The target is an SRCR domain-containing protein from Percomorphaceae.

Target sequence: MEKRVKKLKLLLLFSRLSSRAILVWGKGFGGSHHTDPHSCQGRVEIHFQGQWGTVCDDDWDLNDASVVCLQTGCGNAIAAHTNSFFGHGTGPIFLDNVNCTSTEFNLASCKSLGWGKHNCGHHEDDAGVTCSLS

Starting nanobody, numbered sequentially along the chain: QVQLVETGGGSVQAGDSLTLSCAASERTFSILAMGWYRQVPGKEREPVAALRWDDGRTNYADSVEGRFTISRDNAKNTMYLRMSSLKPEDTAVYYCAALVRRSYRNTLDYWGQGTQVTVSS

Backbone model:
């Protein structure tokens, strides 16, 4: 019994630390938002606790974009976009004030305000990237 | 599926050196990057060092810059973290991580089970 509970906790820990990101190009209205990235540029969406959500663009810069481009297999960062350049998302806003230092393999490992903490209101400030393999 | 095996953890005194190793299993996917994270109980896992597989570029957290060196042996699919001038603040479980391309535009991150490093003052 205790071994099964400890094994389940370990498996759940690995699942929670296995974060995913996709790039959603275009408006994203009614489109897929978690299954098939279509390009190496778009609005950043990340998976957390069974949901896809967006990243607010406060302090969004090329270091942050470079982590996203690495995480999505899209090469190097060319641009970090603000003000919902690639259109508005519709899910929760998961991250704000992301401050990556290029050691991170995924955006979730970068410093930020914490999951779900933001002051961005509605999706007028969704972060996006353009990567070199776009 | 990639399996990562960390070795080299242990207990040492402040000022000592330790080298961690991370061996990747026989790969069926392209490795994009490998690196080390660490976790103190009750805190979030934090990145320590990373190595981009394509160009060999390395990056370090500010707290370890100048003391830690990440390197690789491509023939063995093995990454190393040489830790010198260790401080009690470096005490943590160290996790090896690998980011691999599974298919076109599809990546996965893999994690080892962790190895304990304890630095006594």
């Amino acid at each position: 019994m205790e071994k099964r509970v400890k094994k389940l906790k370990l498996l759940l820990l690995f699942s929670r630390l296995s974060s995913r990101a996709i790039l959603v190009w275009g408006k994203g209205f009614g489109g897929s938002h978690h299954t098939d990235p279509h390009s190496c540029q778009g609005r950043v969406e990340i998976h957390f606790q069974g949901q896809w959500g967006t990243v607010c663009d406060d302090d969004w810069d090329l270091n942050d974009a470079s982590v996203v481009c690495l995480q999505t297999g899209c090469g190097n960062a060319i641009a970090a976009h603000t003000n919902s350049f690639f259109g508005h998302g519709t899910g929760p806003i998961f991250l704000d004030n992301v401050n990556c230092t290029s050691t991170e393999f995924n955006l979730a490992s970068c410093k930020s305000l914490g999951w779900g903490k933001h002051n961005c209101g509605h999706h007028e400030d969704d972060a996006g990237v353009t990567c070199s393999l776009s | 599926q990639v399996q990562l095996v960390e070795t080299g953890g242990g207990s040492v005194q402040a000022g000592d050196s330790l080298t961690l190793s991370c061996a990747a299993s026989e790969r069926t996917f392209s490795i994009l990057a490998m690196g080390w994270y660490r976790q103190v109980p009750g805190k979030e896992r934090e990145p320590v060092a990373a190595l981009r597989w394509d160009d060999g570029r390395t990056n370090y957290a500010d707290s370890v810059e100048g003391r830690f060196t990440i390197s690789r042996d491509n023939a063995k699919n093995t990454m190393y973290l040489r830790m010198s001038s260790l401080k009690p603040e470096d005490t943590a479980v160290y996790y090896c991580a690998a980011l691999v391309r599974r298919s076109y535009r599809n990546t996965l991150d893999y994690w080892g089970q962790g190895t304990q490093v304890t630095v006594s003052s």

Every structure and effect here is a computed prediction, with no experiment to confirm it.

Q: Would L32I/T107F be a step backward for this binder?

A: Yes, predicted binding worsens sharply. The binder's Leu32, in CDR1, only grazes target Leu70 and Gly73, but Thr107, in CDR3, hydrogen-bonds to the target's Gln71 backbone. Phenylalanine has no hydroxyl for that bond, which may be why the variant finds no reliable placement.

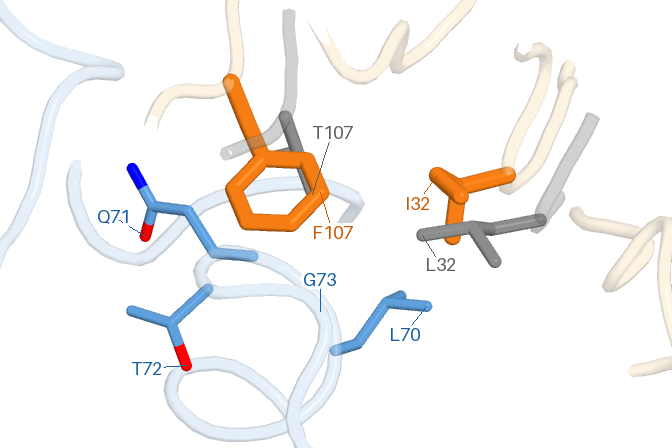
L32I/T107F near target Leu70, Gln71 and Gly73, with old side chains gray, new ones orange and target residues blue. Only one of the repeated predictions is pictured each time, with dashes for its possible hydrogen bonds; only those that persist from model to model count as bonds in the text.

Q: Is the A50T/R52P version a better binder than the parent sequence?

A: No, it is predicted to be poorer, and its pose is uncertain. In CDR2, Ala50 rests against target Thr103, while Arg52 lies along target Leu70 and hydrogen-bonds to Asn76. Proline lacks arginine's reach and may distort the backbone; threonine may crowd alanine's spot.

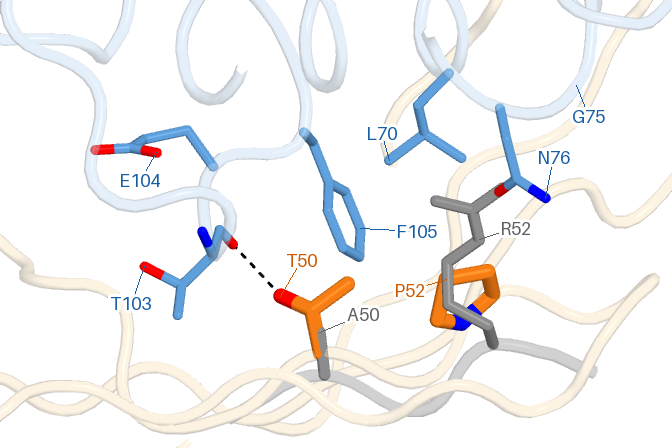
A50T/R52P beside target Leu70, Asn76 and Thr103.

Q: Does the L32Y/M34G variant bind better or worse?

A: Far worse, by prediction, with no settled pose. Both CDR1 residues touch the target only lightly, Met34 at target Phe105, so the contacts explain little. Residue 34 usually points into a nanobody's core, where glycine could leave a cavity.

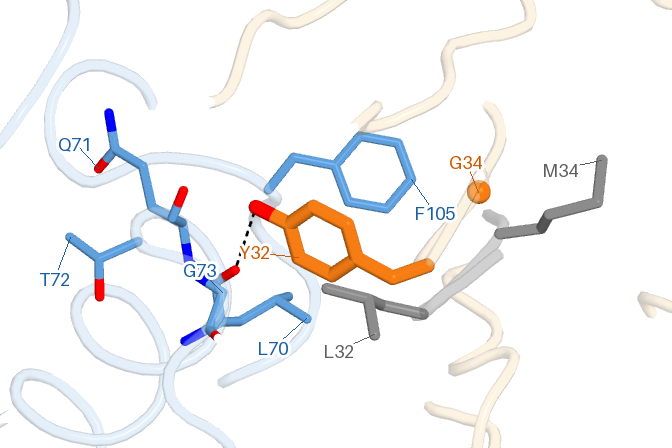
L32Y/M34G near target Leu70, Gly73 and Phe105.

Q: If the binder carried R52Q/T107H, would its binding get stronger?

A: No, it is expected to weaken greatly, leaving no dependable pose. Both replacements are polar, but glutamine may fall short of target Asn76, and histidine's ring may not reach the Gln71 backbone at threonine's angle.

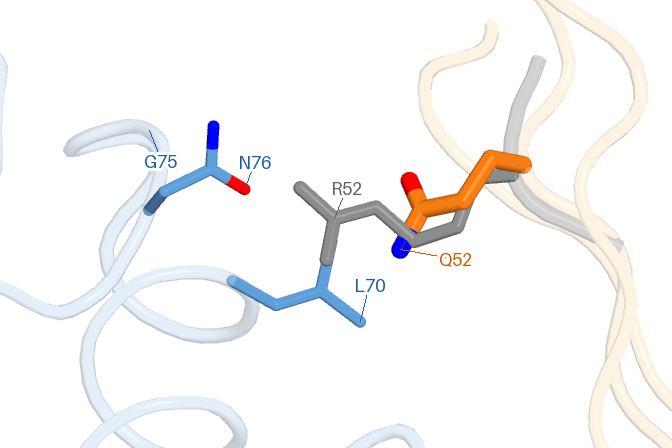
R52Q, overlaid on the parent's pose, with target Leu70 and Asn76.

Q: Does M34V/N59Y hurt or help?

A: It helps predicted binding, and this variant becomes the parent sequence. Val34 brushes target Phe105 as methionine did. In CDR2, Tyr59 keeps asparagine's contacts with target Ser102 and Thr103, perhaps covering them better with its broad ring. The gain comes even though the binder's Arg52 and Arg57 lose their hydrogen bonds to target Asn76.

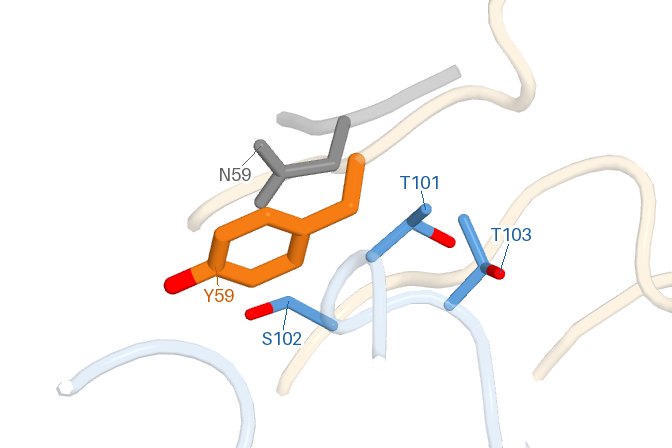
N59Y beside target Thr101, Ser102 and Thr103.

Q: What's the likely effect of A97Y/A98F?

A: Likely a large loss in binding, with no trustworthy pose. At the base of CDR3, Ala97 sits against target Phe105 and Ala98 skims it. Two aromatic rings probably overfill the space that this target side chain occupies.

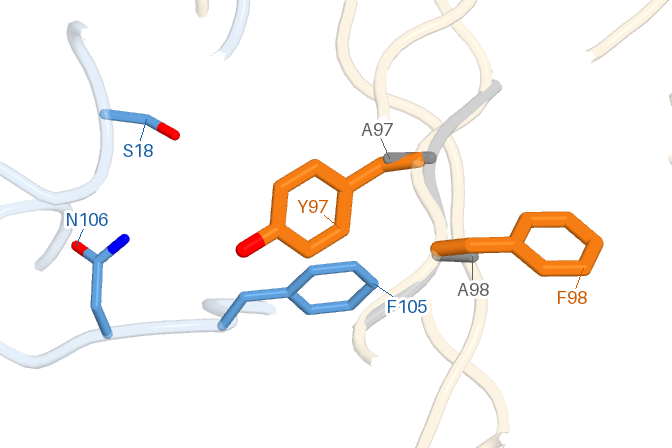
A97Y/A98F, overlaid on the parent's pose, with target Ser18, Phe105 and Asn106.

Q: Would T28Y/Y59Q/L108Y set the binder back?

A: Yes, a long way in the prediction, and its placement becomes unclear. Thr28 in CDR1 has no lasting target contact. Glutamine removes the ring lying on target Ser102 and Thr103, and tyrosine enlarges CDR3's Leu108 where it meets target Arg16. Either could matter.

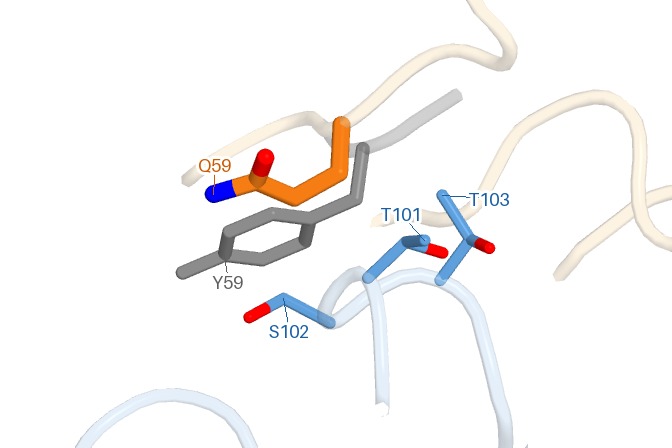
Y59Q next to target Thr101, Ser102 and Thr103.

Q: Is the A98R/Y104D/L108G version a better binder than the parent sequence?

A: No, it is modelled as much poorer, without a clear pose. CDR3 gives up Tyr104's ring against target His38 and Leu108's side chain against target Arg16, while gaining a long, charged residue near target Phe105. Lost packing and crowding are both plausible causes.

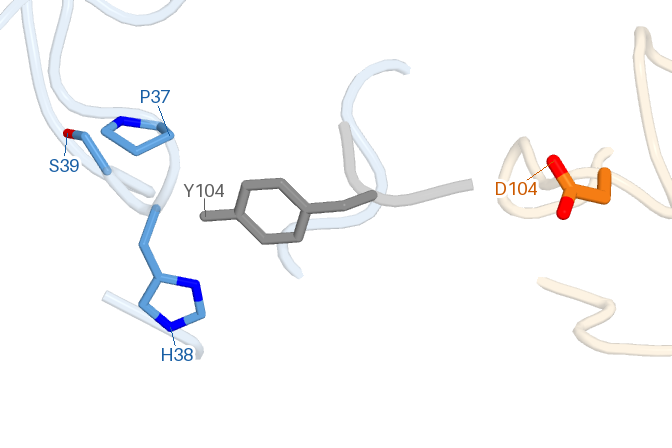
Y104D, overlaid on the parent's pose, with target Pro37, His38 and Ser39.

Q: Does the T28S/R52N variant bind the target more or less tightly than its parent?

A: Far less tightly, by prediction, and no firm pose emerges. Thr28 makes no steady contact, so suspicion falls on Arg52, which now hydrogen-bonds to target Ser66 while lying along Leu70. Asparagine is probably too short to do both.

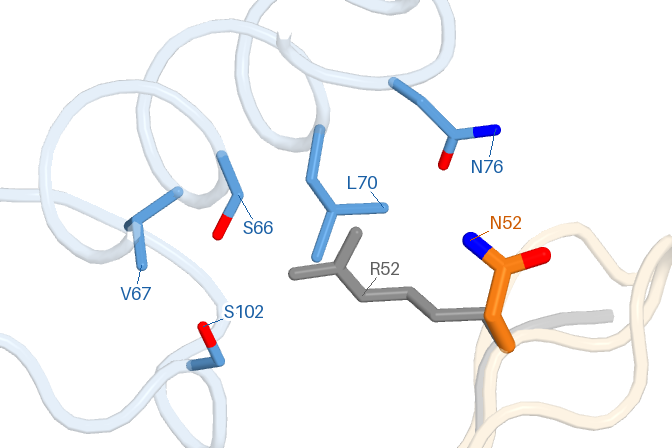
R52N, overlaid on the parent's pose, with target Ser66, Leu70 and Asn76.

Q: With L32F/R52Y/Y59N, would binding get stronger?

A: No, it is predicted to weaken severely, with the pose unresolved. Phenylalanine adds bulk near target Leu70 and Gly73, and asparagine removes the ring over target Ser102 and Thr103. A rigid tyrosine may also be unable to follow Arg52's path along Leu70 to Ser66.

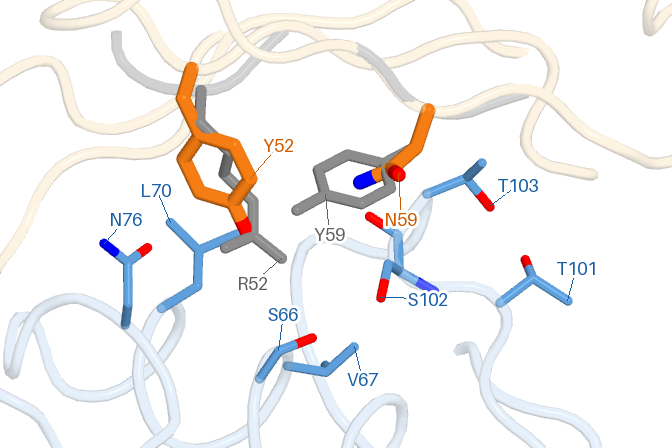
R52Y/Y59N, overlaid on the parent's pose, with target Ser66, Leu70, Ser102 and Thr103.

Q: Does R27F/R105Y/Y110F hurt or help?

A: It helps in the model, and all three mutations carry forward. Binder positions 27 and 110 have no steady target contact before or after. In CDR3, Arg105 only skims target His34 and Thr72, whereas Tyr105 hydrogen-bonds to the target's Ser39 backbone and leans on Cys74. The framework's Tyr37 also gains packing and a hydrogen bond with target Ser109. These contacts may explain the gain, though no mutation is tested alone.

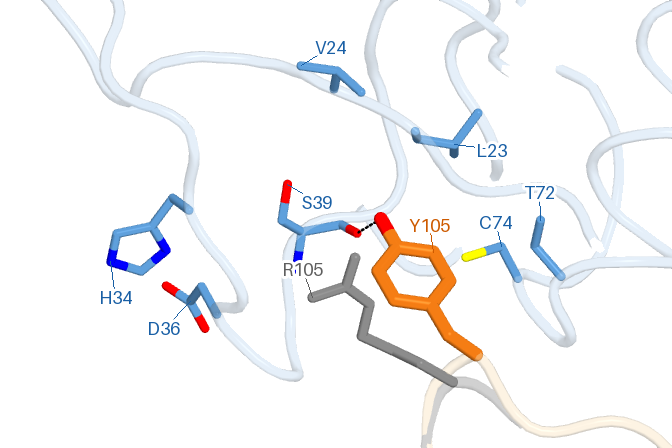
R105Y among target His34, Ser39, Thr72 and Cys74.

Q: What should we expect from G35L/Y104P?

A: Likely a heavy loss in binding, with no credible pose. The binder's Gly35 lies just within reach of target Phe105, so leucine may intrude there. Proline removes Tyr104's contact surface for target His38 and could bend CDR3.

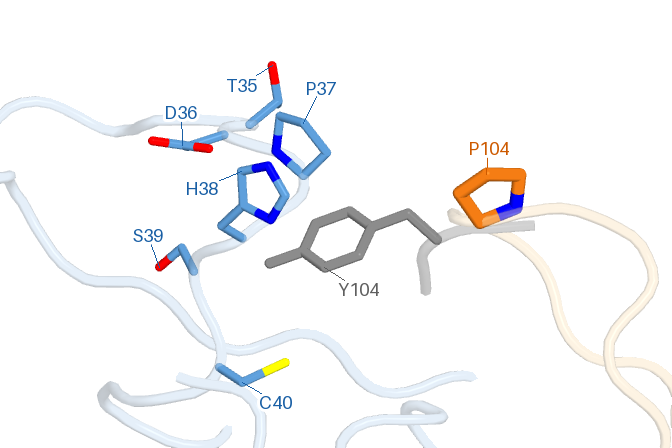
Y104P, overlaid on the parent's pose, with target Pro37, His38 and Cys40.

Q: Would A33I/Y104W be a step backward?

A: Yes, a large predicted one, and the binder's position is uncertain. Ala33 in CDR1 nestles against target Leu70 and Phe105, where isoleucine may be too bulky despite being hydrophobic. Tryptophan keeps an aromatic at 104, but one that may fit target His38 differently.

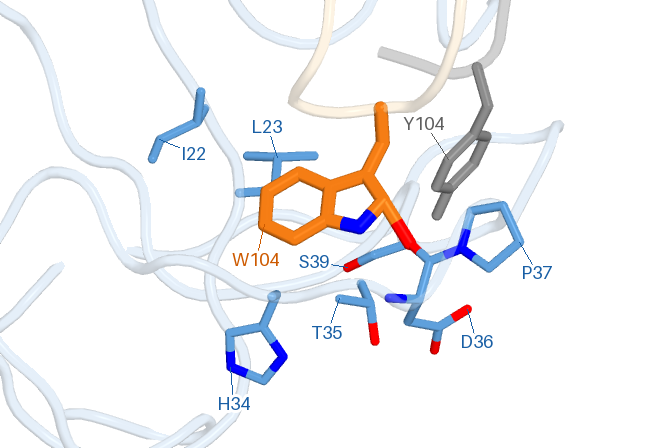
Y104W near target His34, Pro37 and Ser39.

Q: Is the Y59F/Y105A version a better binder than the parent sequence?

A: Yes, it is predicted to be better, and it becomes the new parent. Phe59 still covers target Ser102 and Thr103, so the hydroxyl seems dispensable. Ala105 gives up tyrosine's contacts with target Ser39 and Cys74 and settles against His38. A small residue may let CDR3 sit more snugly, but the contacts alone don't explain the gain.

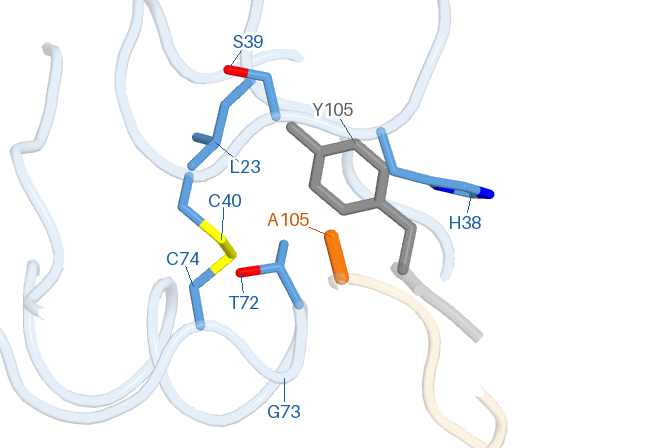
Y105A among target His38, Ser39 and Cys74.

Q: Does the L99S/Y104F variant bind better or worse?

A: Much worse, as computed, with no convincing pose. Leu99 in CDR3 bridges target Leu70 and Phe105, a greasy patch poorly suited to serine. Tyr104 now rests on target Cys40 and hydrogen-bonds to the Leu133 backbone, a bond that phenylalanine's side chain cannot make.

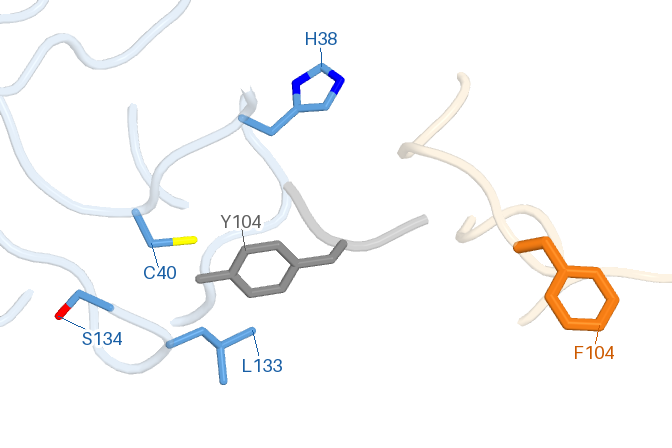
Y104F, overlaid on the parent's pose, with target Cys40 and Leu133.

Q: If the binder carried F59N/A105R, would it hold the target more tightly?

A: No, predicted binding weakens. Both positions revert to their starting residues. Asn59 still meets target Ser102 and Thr103, though with a smaller side chain, and Arg105 trades alanine's contact with target His38 for a glancing touch on Thr72. This supports the parent's pair without separating their contributions.

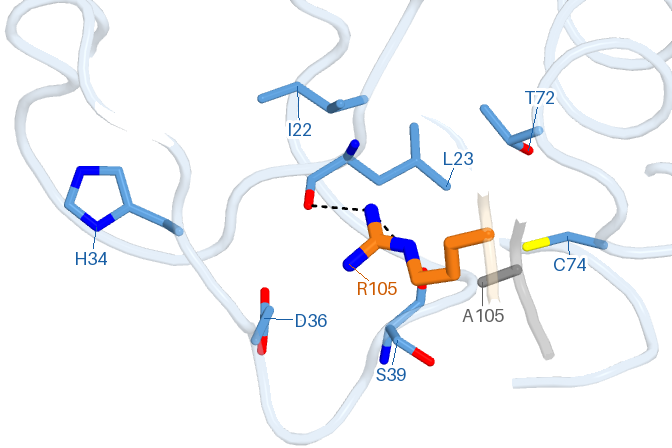
A105R near target His34, Ser39 and Thr72.

Q: Does R52M/A98S/L99V hurt or help?

A: It hurts predicted binding badly, and the pose is in doubt. Methionine cannot replace Arg52's hydrogen bond to target Ser66. Serine adds polarity near target Phe105, and valine may be too short to span Leu70 and Phe105 as Leu99 does.

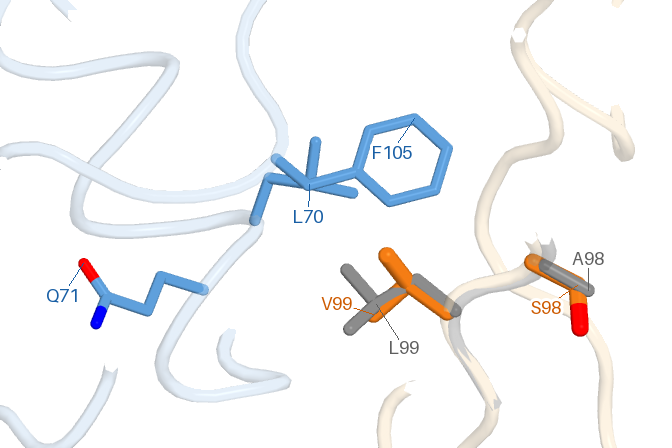
A98S/L99V, overlaid on the parent's pose, with target Leu70 and Phe105.

Q: What's the likely effect of A33I/T107H?

A: Likely a large loss in binding, with no secure placement. Isoleucine may crowd target Leu70 and Phe105, and histidine may disrupt the hydrogen bond to the target's Gln71 backbone. Each has already appeared in another losing variant, but never alone.

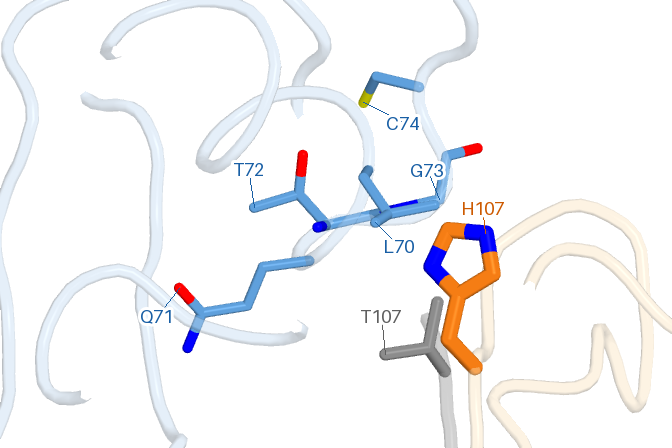
T107H, overlaid on the parent's pose, with target Leu70, Gln71 and Thr72.

The best design carries R27F/M34V/N59F/R105A/Y110F. It is predicted to bind far better than the start, with a moderately confident interface.

Final sequence: QVQLVETGGGSVQAGDSLTLSCAASEFTFSILAVGWYRQVPGKEREPVAALRWDDGRTFYADSVEGRFTISRDNAKNTMYLRMSSLKPEDTAVYYCAALVRRSYANTLDFWGQGTQVTVSS

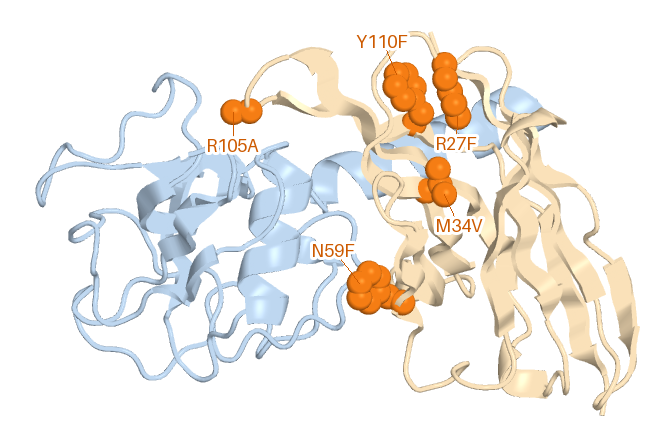
The final complex, with the target pale blue, the binder pale orange and side chains that differ from the start as orange spheres.

What does this target want? Since every variant combines mutations, preferences at single positions remain inferences. The predictions favor a close hydrophobic fit around target Leu70 and Phe105, built from the binder's small Ala33 and Ala97 and its longer Leu99. Framework Tyr37 adds hydrogen bonds to the target's Phe105 backbone and Ser109. Target Ser102 and Thr103 appear to suit an aromatic ring at binder position 59, with Pro47 and Ala50 also against Thr103, while target His38 pairs well with a small residue at 105.

The predictions also favor keeping the binder's polar anchors: Arg52 to target Ser66, Arg57 to Asn76, and Arg101, Tyr104, Asn106 and Thr107 to the backbones of target Gly73, Leu133, Thr72 and Gln71, respectively. They argue against added bulk at binder positions 32, 33, 35, 97 and 98, against shortening Leu99, and against replacing Arg52, Tyr104 or Thr107, even with a similar side chain.